# Tuning an antibody Fv against a staphylococcal YozE family protein

The starting design was an antibody Fv sitting against a largely helical, acidic face of a YozE family protein from Staphylococcus. All structures and outcomes here were computed, and none was checked at the bench.

Target: MRISFYDYMVDNYLEDDSKYSDLAEDMEMDLEIDEQETDVEKLREYFKSKIEKDYIMKVVEDCLEAYENDRWI

Starting design: VH: EVQLVESGGGLVQPGGSLRLSCAASGFTINKGLIHWVRQAPGKGLEWVASIYLKVGSTYYADSVKGRFTISADTSKNTAYLQMNSLRAEDTAVYYCARGRDSNFGLNPRSLAYWGQGTLVTVSS VL: DIQMTQSPSSLSASVGDRVTITCRASQDIDDKLAWYQQKPGKAPKLLIYSADTLQSGVPSRFSGSRSGTDFTLTISSLQPEDFATYYCQQSYSSSRILTFGQGTKVEIK

Structure prediction before any mutation:
């Protein structure tokens, strides 16, 4: 079973002292995000629809890359 | 609608104890953080404590560490501030507050929701 | 710890004036700066977050800007309801503490 991106971020970054912890907190408070989603392209499109600032989208892309590289089969 | 209602303030002697409550509605306290912010009479805002109940983490200002304990009860959707060893400088209006609903601004600790405050007076 | 130095501590202004309040962070905090308005006997009200973004329902005469670690709140044309105390607050991601500026009281001239 593949961990969702939501669970990956919440499990790894909510207590982290980094720029990724702010994204994890935003995701944890978000009422619209699909907490079960594992498809990186669907997630990317979701975040693109919500985020205007390029530097914020860069943080998201970094996290999606980490998720893709760290996930289990 | 999001609401926060503080209670439990009052007059207490130095060295005494008091427990404040922050009853929440319109959201679950297991989402995001709850903060306590105080304001001494005629003074500015001072952050006191925060709880992130989902991860079990608590954070305190240096001025209250070891004396104050923040906690929460999800069944009552209520956060608490236990204040022990109270001092005159703890006299303040105590607010509970909550961050913004998410818009992915990476600014979850901008405090959009505040209660009306409860007064704690520490005096002989 | 991140220090927030706010200036001026008070100012007097007339309705219609342009008002500028500044806040300086002791270190880089990116755009993690919020502005609050507080009237006597009331809880603070969030005006601006992320340095320059208006909170929903806040009049467009309020604006925020950033230059490095210097942050500015501007009221383009002061209204009678804008006489209040204003606070900045940092929410930098690597800090678990919240830090407020000392406040700026805007009084009627």
């Amino acid at each position: 079973m593949r961990i969702s991106f939501y669970d990956y971020m919440v499990d790894n970054y909510l207590e982290d002292d980094s720029k990724y912890s702010d994204l994890a907190e935003d995701m944890e408070m978000d009422l619209e995000i699909d907490e079960q989603e594992t498809d990186v392209e669907k997630l990317r499109e979701y975040f693109k629809s919500k985020i205007e600032k390029d530097y914020i989208m860069k943080v998201v892309e970094d996290c999606l890359e980490a998720y893709e590289n760290d996930r289990w089969i | 609608e999001v609401q926060l209602v503080e209670s439990g303030g009052g007059l207490v002697q130095p060295g005494g104890s008091l427990r404040l409550s922050c009853a929440a509605s319109g959201f679950t306290i297991n989402k995001g953080l709850i903060h306590w912010v105080r304001q001494a009479p005629g003074k500015g805002l001072e952050w006191v404590a925060s709880i992130y109940l989902k991860v079990g983490s608590t954070y305190y200002a240096d001025s209250v560490k070891g004396r104050f304990t923040i906690s929460a009860d999800t069944s009552k959707n209520t956060a608490y501030l236990q204040m022990n060893s109270l001092r005159a400088e703890d006299t303040a209006v105590y607010y509970c507050a909550r961050g913004r609903d998410s818009n992915f601004g990476l600014n979850p600790r901008s405090l959009a929701y505040w209660g009306q405050g409860t007064l704690v007076t520490v005096s002989s | 710890d991140i220090q927030m130095t706010q200036s001026p501590s008070s100012l007097s202004a007339s309705v219609g004036d342009r008002v500028t309040i500044t806040c300086r962070a002791s270190q880089d905090i990116d755009d993690k700066l919020a502005w609050y308005q507080q009237k006597p006997g009331k809880a603070p009200k969030l005006l601006i977050y992320s340095a320059d973004t208006l909170q929903s329902g806040v009049p467009s005469r309020f604006s925020g800007s950033r230059s490095g670690t210097d942050f500015t709140l501007t009221i383009s044309s002061l209204q009678p309801e804008d006489f209040a105390t204003y606070y900045c607050q940092q929410s930098y991601s690597s800090s678990r503490i919240l830090t407020f500026g000392q406040g700026t009281k805007v009084e009627i001239k």

Binder residues carry HC (heavy chain) or LC (light chain), and unprefixed residues belong to the target. Numbering runs sequentially along each chain.

CDR-H3 supplied the hydrophobic core. HC Phe104 nestled among Leu23, Met27, Tyr46, Phe47 and Ile51, while HC Leu106 lay against Asp22, Leu23, Ile56 and Val59, its backbone hydrogen-bonded to Asp26. Nearby, HC Arg109 formed salt bridges with Asp22 and Glu25. CDR-H2 covered Leu14, Glu15, Glu25 and Glu28, and the light chain added mostly polar contacts.

## Candidate 1: LC D52F/S91N

LC D52F/S91N was predicted to neither help nor hurt binding. Phenylalanine in CDR-L2 gave up the aspartate's salt bridge to Lys53, and LC position 91 in CDR-L3 had no stable contact either way. The hydrogen bond from LC Asp31 to Tyr55 also went, so these polar contacts seemed dispensable. Neither change was kept.

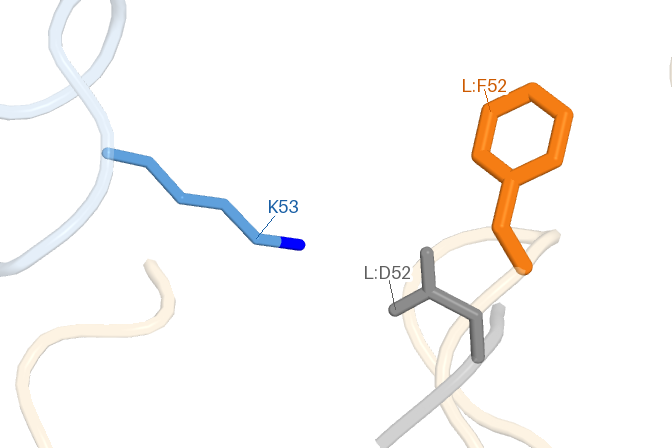
LC D52F near Lys53, with the old side chain gray, the new one orange and the target residue blue. Each close-up shows one of several predicted models, with close polar atoms joined by dashes; the text counts only contacts that most of the models share.

## Candidate 2: HC V55S / LC D52Y

The expected effect of HC V55S / LC D52Y on affinity was detrimental. HC Val55 in CDR-H2 had rested against Leu14 and Glu15, whereas serine only grazed Leu14. The tyrosine lost the Lys53 salt bridge, and hydrogen bonds from HC Lys31 and HC Tyr52 to Glu28 disappeared. Since losing that bridge had been tolerated before, the serine was a plausible culprit, though it was not tested alone.

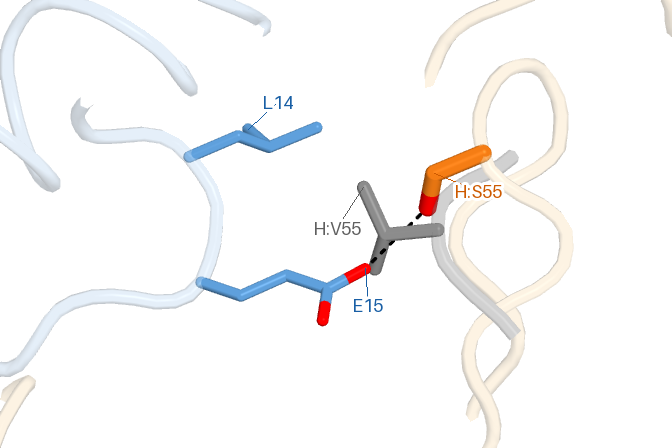
HC V55S beside Leu14 and Glu15.

## Candidate 3: HC D101R/G105V

With HC D101R/G105V, predicted affinity probably stayed level with the best design so far. In CDR-H3, HC Asp101 had only brushed Met29, and arginine found no lasting partner. Valine gained a backbone hydrogen bond to Asp26, which glycine had merely skimmed, without evident benefit.

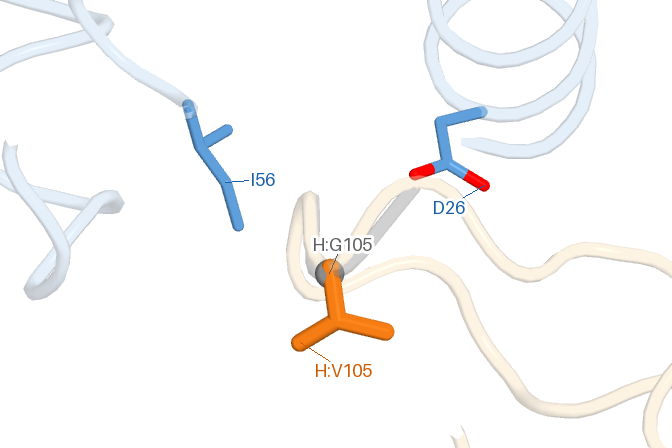
HC G105V with Asp26 and Ile56.

## Candidate 4: HC Y52S/L106A

HC Y52S/L106A was likely a setback for modelled binding. The tyrosine had covered Leu14 and Glu25 and hydrogen-bonded to Glu28, and the leucine had belonged to the hydrophobic core. The variant could not be placed reliably, so its contacts were unknown. Shrinking both side chains plausibly removed too much contact surface.

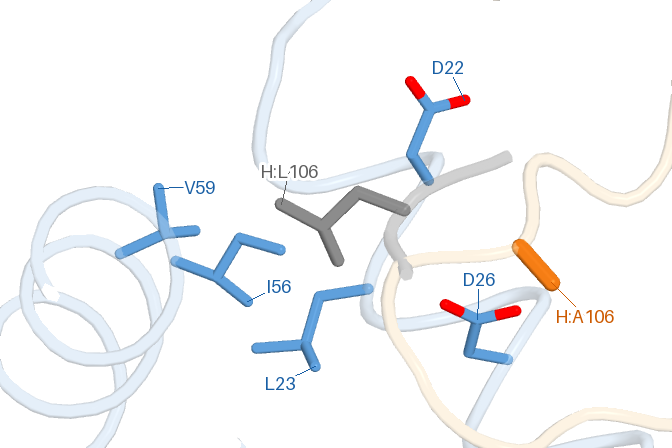
HC L106A laid onto the earlier design's pose, with Asp22, Leu23, Asp26, Ile56 and Val59.

## Candidate 5: HC L106Q

HC L106Q hurt computed binding. Again, no trustworthy pose emerged. Glutamine is close to leucine in size, but its amide needs hydrogen-bond partners, which the side chains of Leu23, Ile56 and Val59 cannot offer. That suggested a poor place for a polar group.

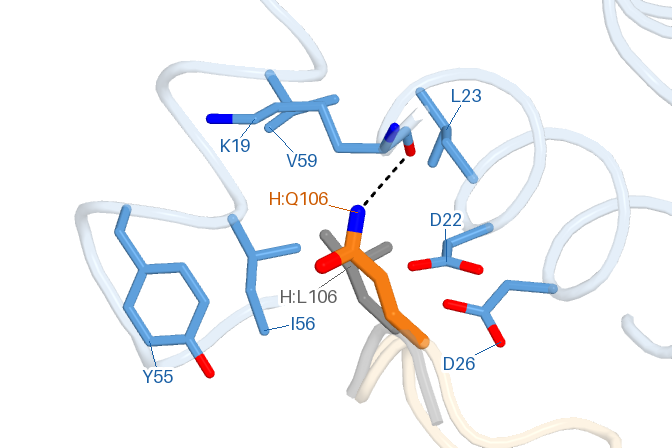
HC L106Q among target residues including Leu23, Ile56 and Val59.

## Candidate 6: HC K54R

No effect on affinity was expected from HC K54R. The CDR-H2 lysine had simply leaned on Glu28, while arginine formed a salt bridge with it and reached Val10. The richer contacts did not translate into a gain, and the starting design stayed in place.

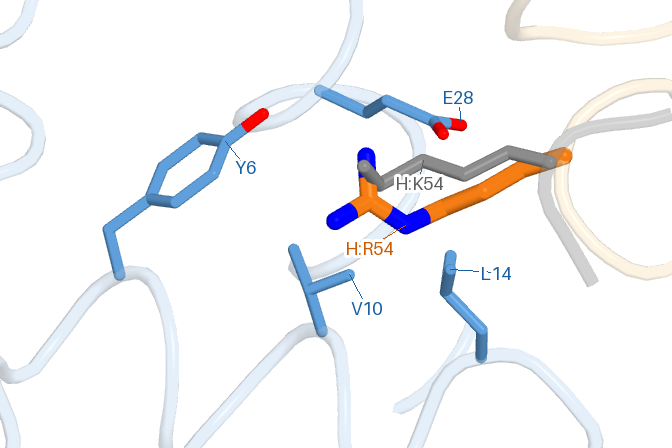
HC K54R with Tyr6, Val10, Leu14 and Glu28.

## Candidate 7: HC D101W

The HC D101W variant's modelled affinity probably matched the best design so far. Tryptophan traded a glancing contact with Met29 for packing against Leu31. The position appeared too peripheral for extra hydrophobic surface to matter.

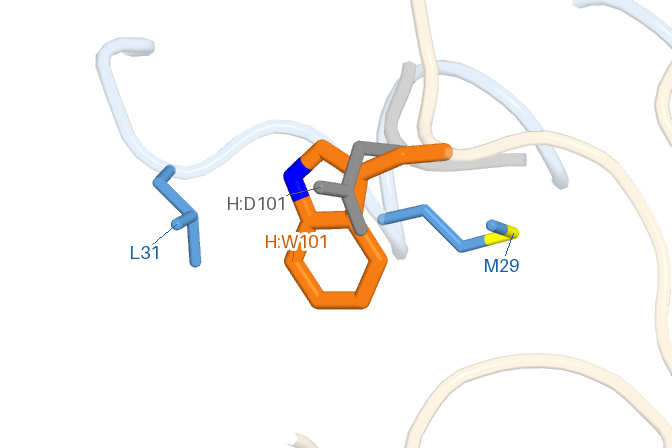
HC D101W near Met29 and Leu31.

## Candidate 8: HC Y52R / LC K32Y

HC Y52R / LC K32Y was likely a wash for predicted binding. Arginine gave up the Glu28 hydrogen bond but formed a salt bridge with Glu25 and bonded to the Leu14 backbone. In CDR-L1, tyrosine replaced the lysine's salt bridge to Asp22 with a hydrogen bond and packing. Gain and loss may have cancelled, and neither change was carried forward.

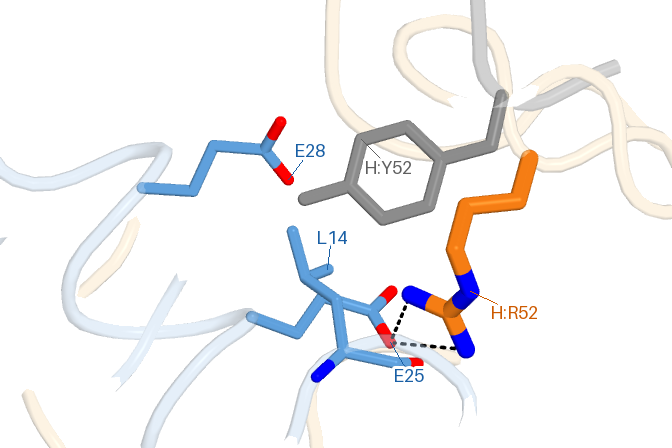
HC Y52R with Leu14, Glu25 and Glu28.

## Candidate 9: HC D101E/L106A

Binding was computed for HC D101E/L106A, and the pair hurt it. Glutamate only skimmed Met29 and Leu31. Alanine lost the leucine's hydrophobic contacts and its backbone bond to Asp26, while HC Tyr52 let go of Glu28. Given the earlier tolerance at HC position 101, the alanine was the likelier cause in this background.

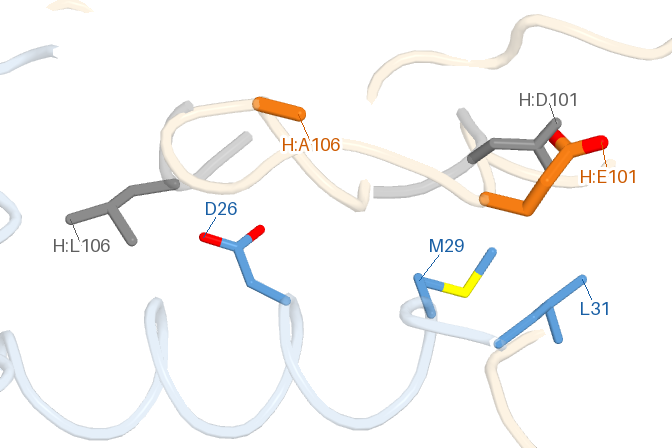
HC D101E/L106A with Asp26, Met29 and Leu31, the old binder laid onto the new pose.

## Candidate 10: HC L106F

For HC L106F, no real effect on affinity was predicted. Phenylalanine met the same target residues as leucine and preserved the backbone bond to Asp26. The patch apparently accepted a larger nonpolar group without rewarding it, so leucine stayed.

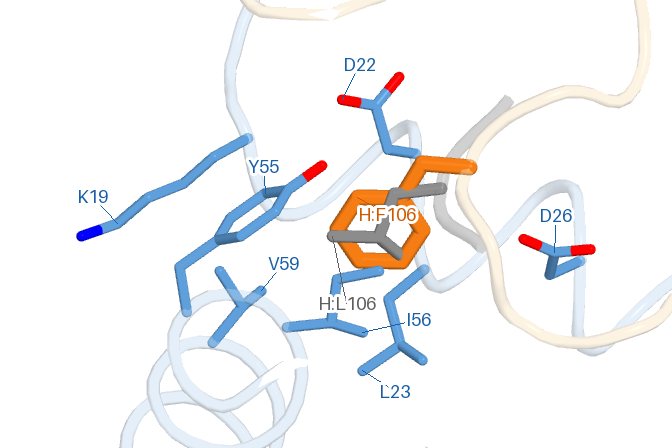
HC L106F among target residues including Asp22, Leu23, Ile56 and Val59.

## Candidate 11: HC G105N

With HC G105N, predicted affinity probably rose above the best design so far. Glycine had lightly touched Asp26 and Ile56, and asparagine made a backbone hydrogen bond to Asp26. Valine had made that bond too without a gain, so the bond alone did not explain the result. Asparagine may have favored a suitable loop shape. The change was kept.

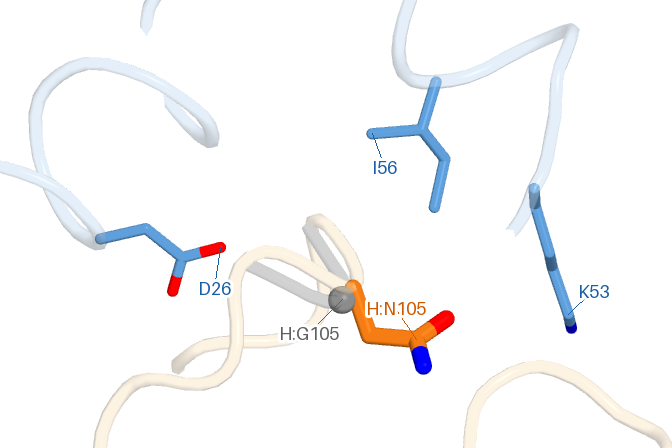
HC G105N with Asp26, Lys53 and Ile56.

## Candidate 12: HC Y52R/K54R

HC Y52R/K54R was likely an improvement in computed binding. HC Arg52 still lay against Leu14 and exchanged the tyrosine's Glu28 hydrogen bond for a Glu25 salt bridge. Where lysine had only rested on Glu28, HC Arg54 formed a salt bridge, hydrogen-bonded to Tyr6 and contacted Val10 and Leu14.

Together the arginines engaged both glutamates, which plausibly suited this acidic helix. Neither had brought a gain in earlier candidates, but those also lacked HC Asn105, so the credit could not be divided. Both were carried forward.

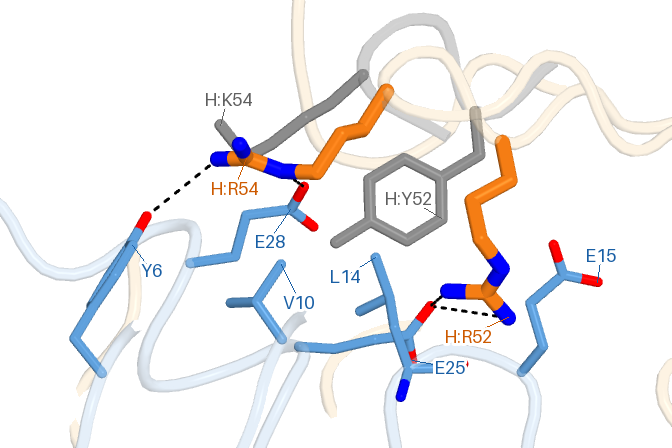
HC Y52R/K54R with Tyr6, Val10, Leu14, Glu15, Glu25 and Glu28.

## Candidate 13: HC N107K

HC N107K was predicted to hurt binding severely. This CDR-H3 asparagine had hardly met Asp26, and lysine only brushed Asp26 and Tyr55. The losses lay elsewhere: HC Pro108 and HC Arg109 both released Asp22, and LC Ser94 lost a backbone bond to Asp17. Lysine may have disturbed the loop, despite having an attractive charge for this surface.

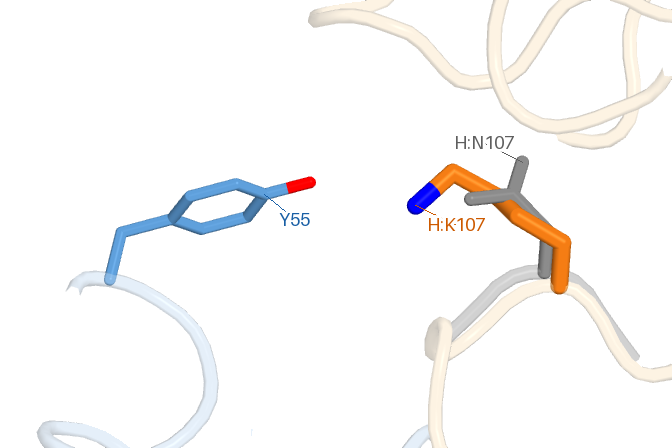
HC N107K near Tyr55.

## Candidate 14: HC V55H / LC S93T

No shift in affinity was expected for HC V55H / LC S93T. Valine had been resting on Glu15, while histidine hydrogen-bonded to it and contacted Leu14. In CDR-L3, threonine swapped the serine's Ser18 contact for packing and a hydrogen bond at Asp22. HC Arg54 lost Leu14 and LC Ser94 lost its Asp17 bond, perhaps offsetting those gains. Neither change was kept.

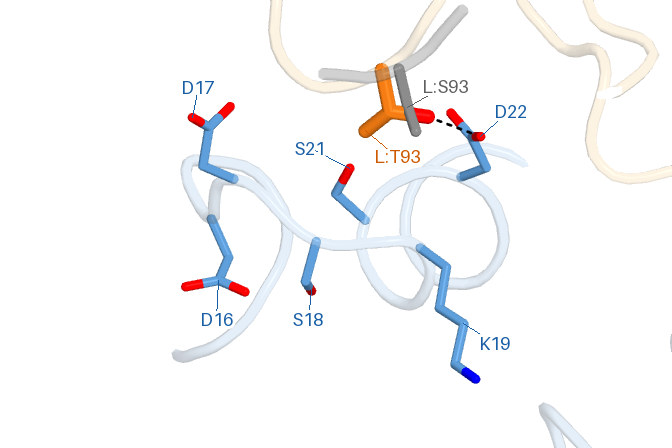
LC S93T beside target residues including Asp17, Ser18 and Asp22.

## Candidate 15: HC F104L/L106A

The HC F104L/L106A variant's computed affinity probably stayed level with the best design so far. Leucine occupied much the same pocket as phenylalanine, losing Leu23 and gaining Tyr46. Alanine again shed its hydrophobic contacts, but HC Ser102 added hydrogen bonds to Asp26 and Met29, and HC Asp101 reached Leu31. The loop may have resettled, making the cost of alanine depend on its surroundings. The pair was not adopted.

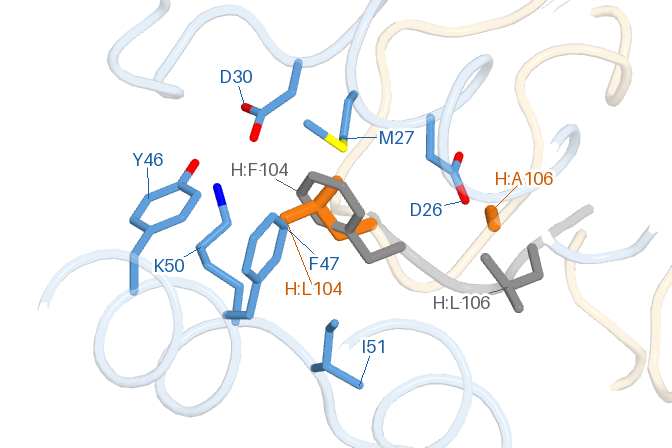
HC F104L/L106A with target residues including Met27, Tyr46, Phe47 and Ile51.

## Candidate 16: HC N105G

The reversion HC N105G was likely a setback for predicted binding. Glycine retained the backbone bond to Asp26 this time, although HC Arg52 packing on Glu25 and the LC Ser94 bond to Asp17 were lost. This again suggested that asparagine offered something beyond its backbone bond, possibly a less flexible loop. Asparagine stayed.

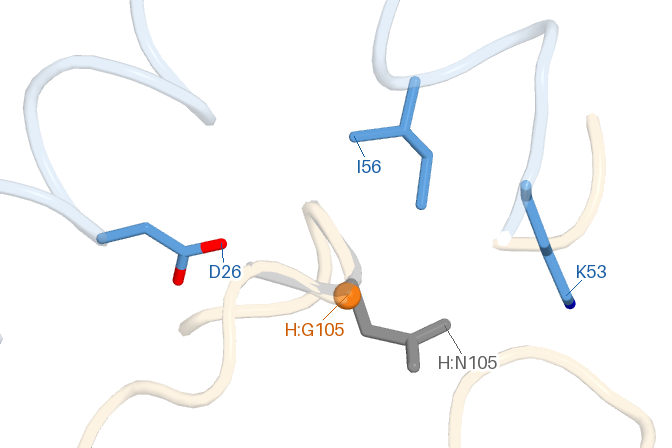
HC N105G with Asp26, Lys53 and Ile56.

## Candidate 17: HC S102F

Binding was modelled for HC S102F, which weakened it. Phenylalanine at this CDR-H3 position still contacted Asp26, Met29 and Asp30, but lost the serine's hydrogen bond to the Asp26 backbone. A small hydroxyl group presumably suited this acidic spot better than a bulky ring.

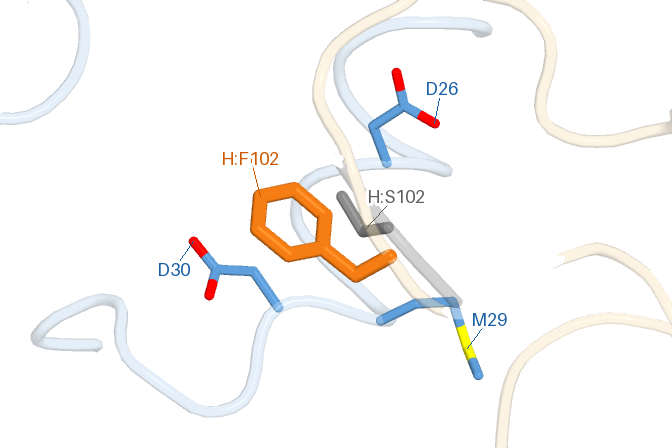
HC S102F with Asp26, Met29 and Asp30.

## The resulting design: HC Y52R/K54R/G105N

The overall best design carried HC Y52R/K54R/G105N with an unchanged light chain. It was predicted to bind far better than the start, with moderate confidence in the modelled interface.

Final design: VH: EVQLVESGGGLVQPGGSLRLSCAASGFTINKGLIHWVRQAPGKGLEWVASIRLRVGSTYYADSVKGRFTISADTSKNTAYLQMNSLRAEDTAVYYCARGRDSNFNLNPRSLAYWGQGTLVTVSS VL: DIQMTQSPSSLSASVGDRVTITCRASQDIDDKLAWYQQKPGKAPKLLIYSADTLQSGVPSRFSGSRSGTDFTLTISSLQPEDFATYYCQQSYSSSRILTFGQGTKVEIK

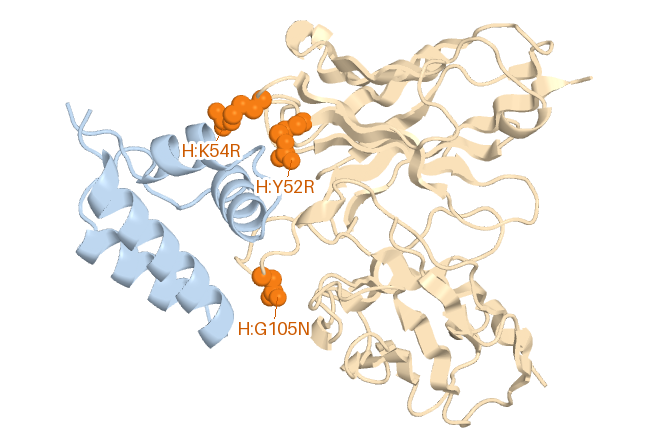
The whole final complex, with the target pale blue, the binder pale orange and the HC Y52R/K54R/G105N side chains as orange spheres.

## What this target wanted from a binder

The predictions favored a nonpolar CDR-H3 core bordered by well-placed positive charges. That meant phenylalanine at HC 104 against Met27, Phe47 and Ile51, and leucine or phenylalanine at HC 106 against Leu23, Ile56 and Val59. Leucine at HC 104 with alanine at HC 106 was tolerated in the improved background. Around Asp26, serine was preferred at HC 102 and asparagine at HC 105 and HC 107.

For the acidic surface, the predictions favored arginines together at HC 52 and HC 54, facing Glu25 and Glu28, with HC Arg109 still paired to Asp22 and Glu25. Candidates with changes at HC 101 or in the light chain brought no gain.

They disfavored glutamine at HC 106, glycine at HC 105, a bulky ring at HC 102 and, most strongly, lysine at HC 107. Shrinking HC 55 or HC 106 also looked risky, although that evidence came only from paired changes.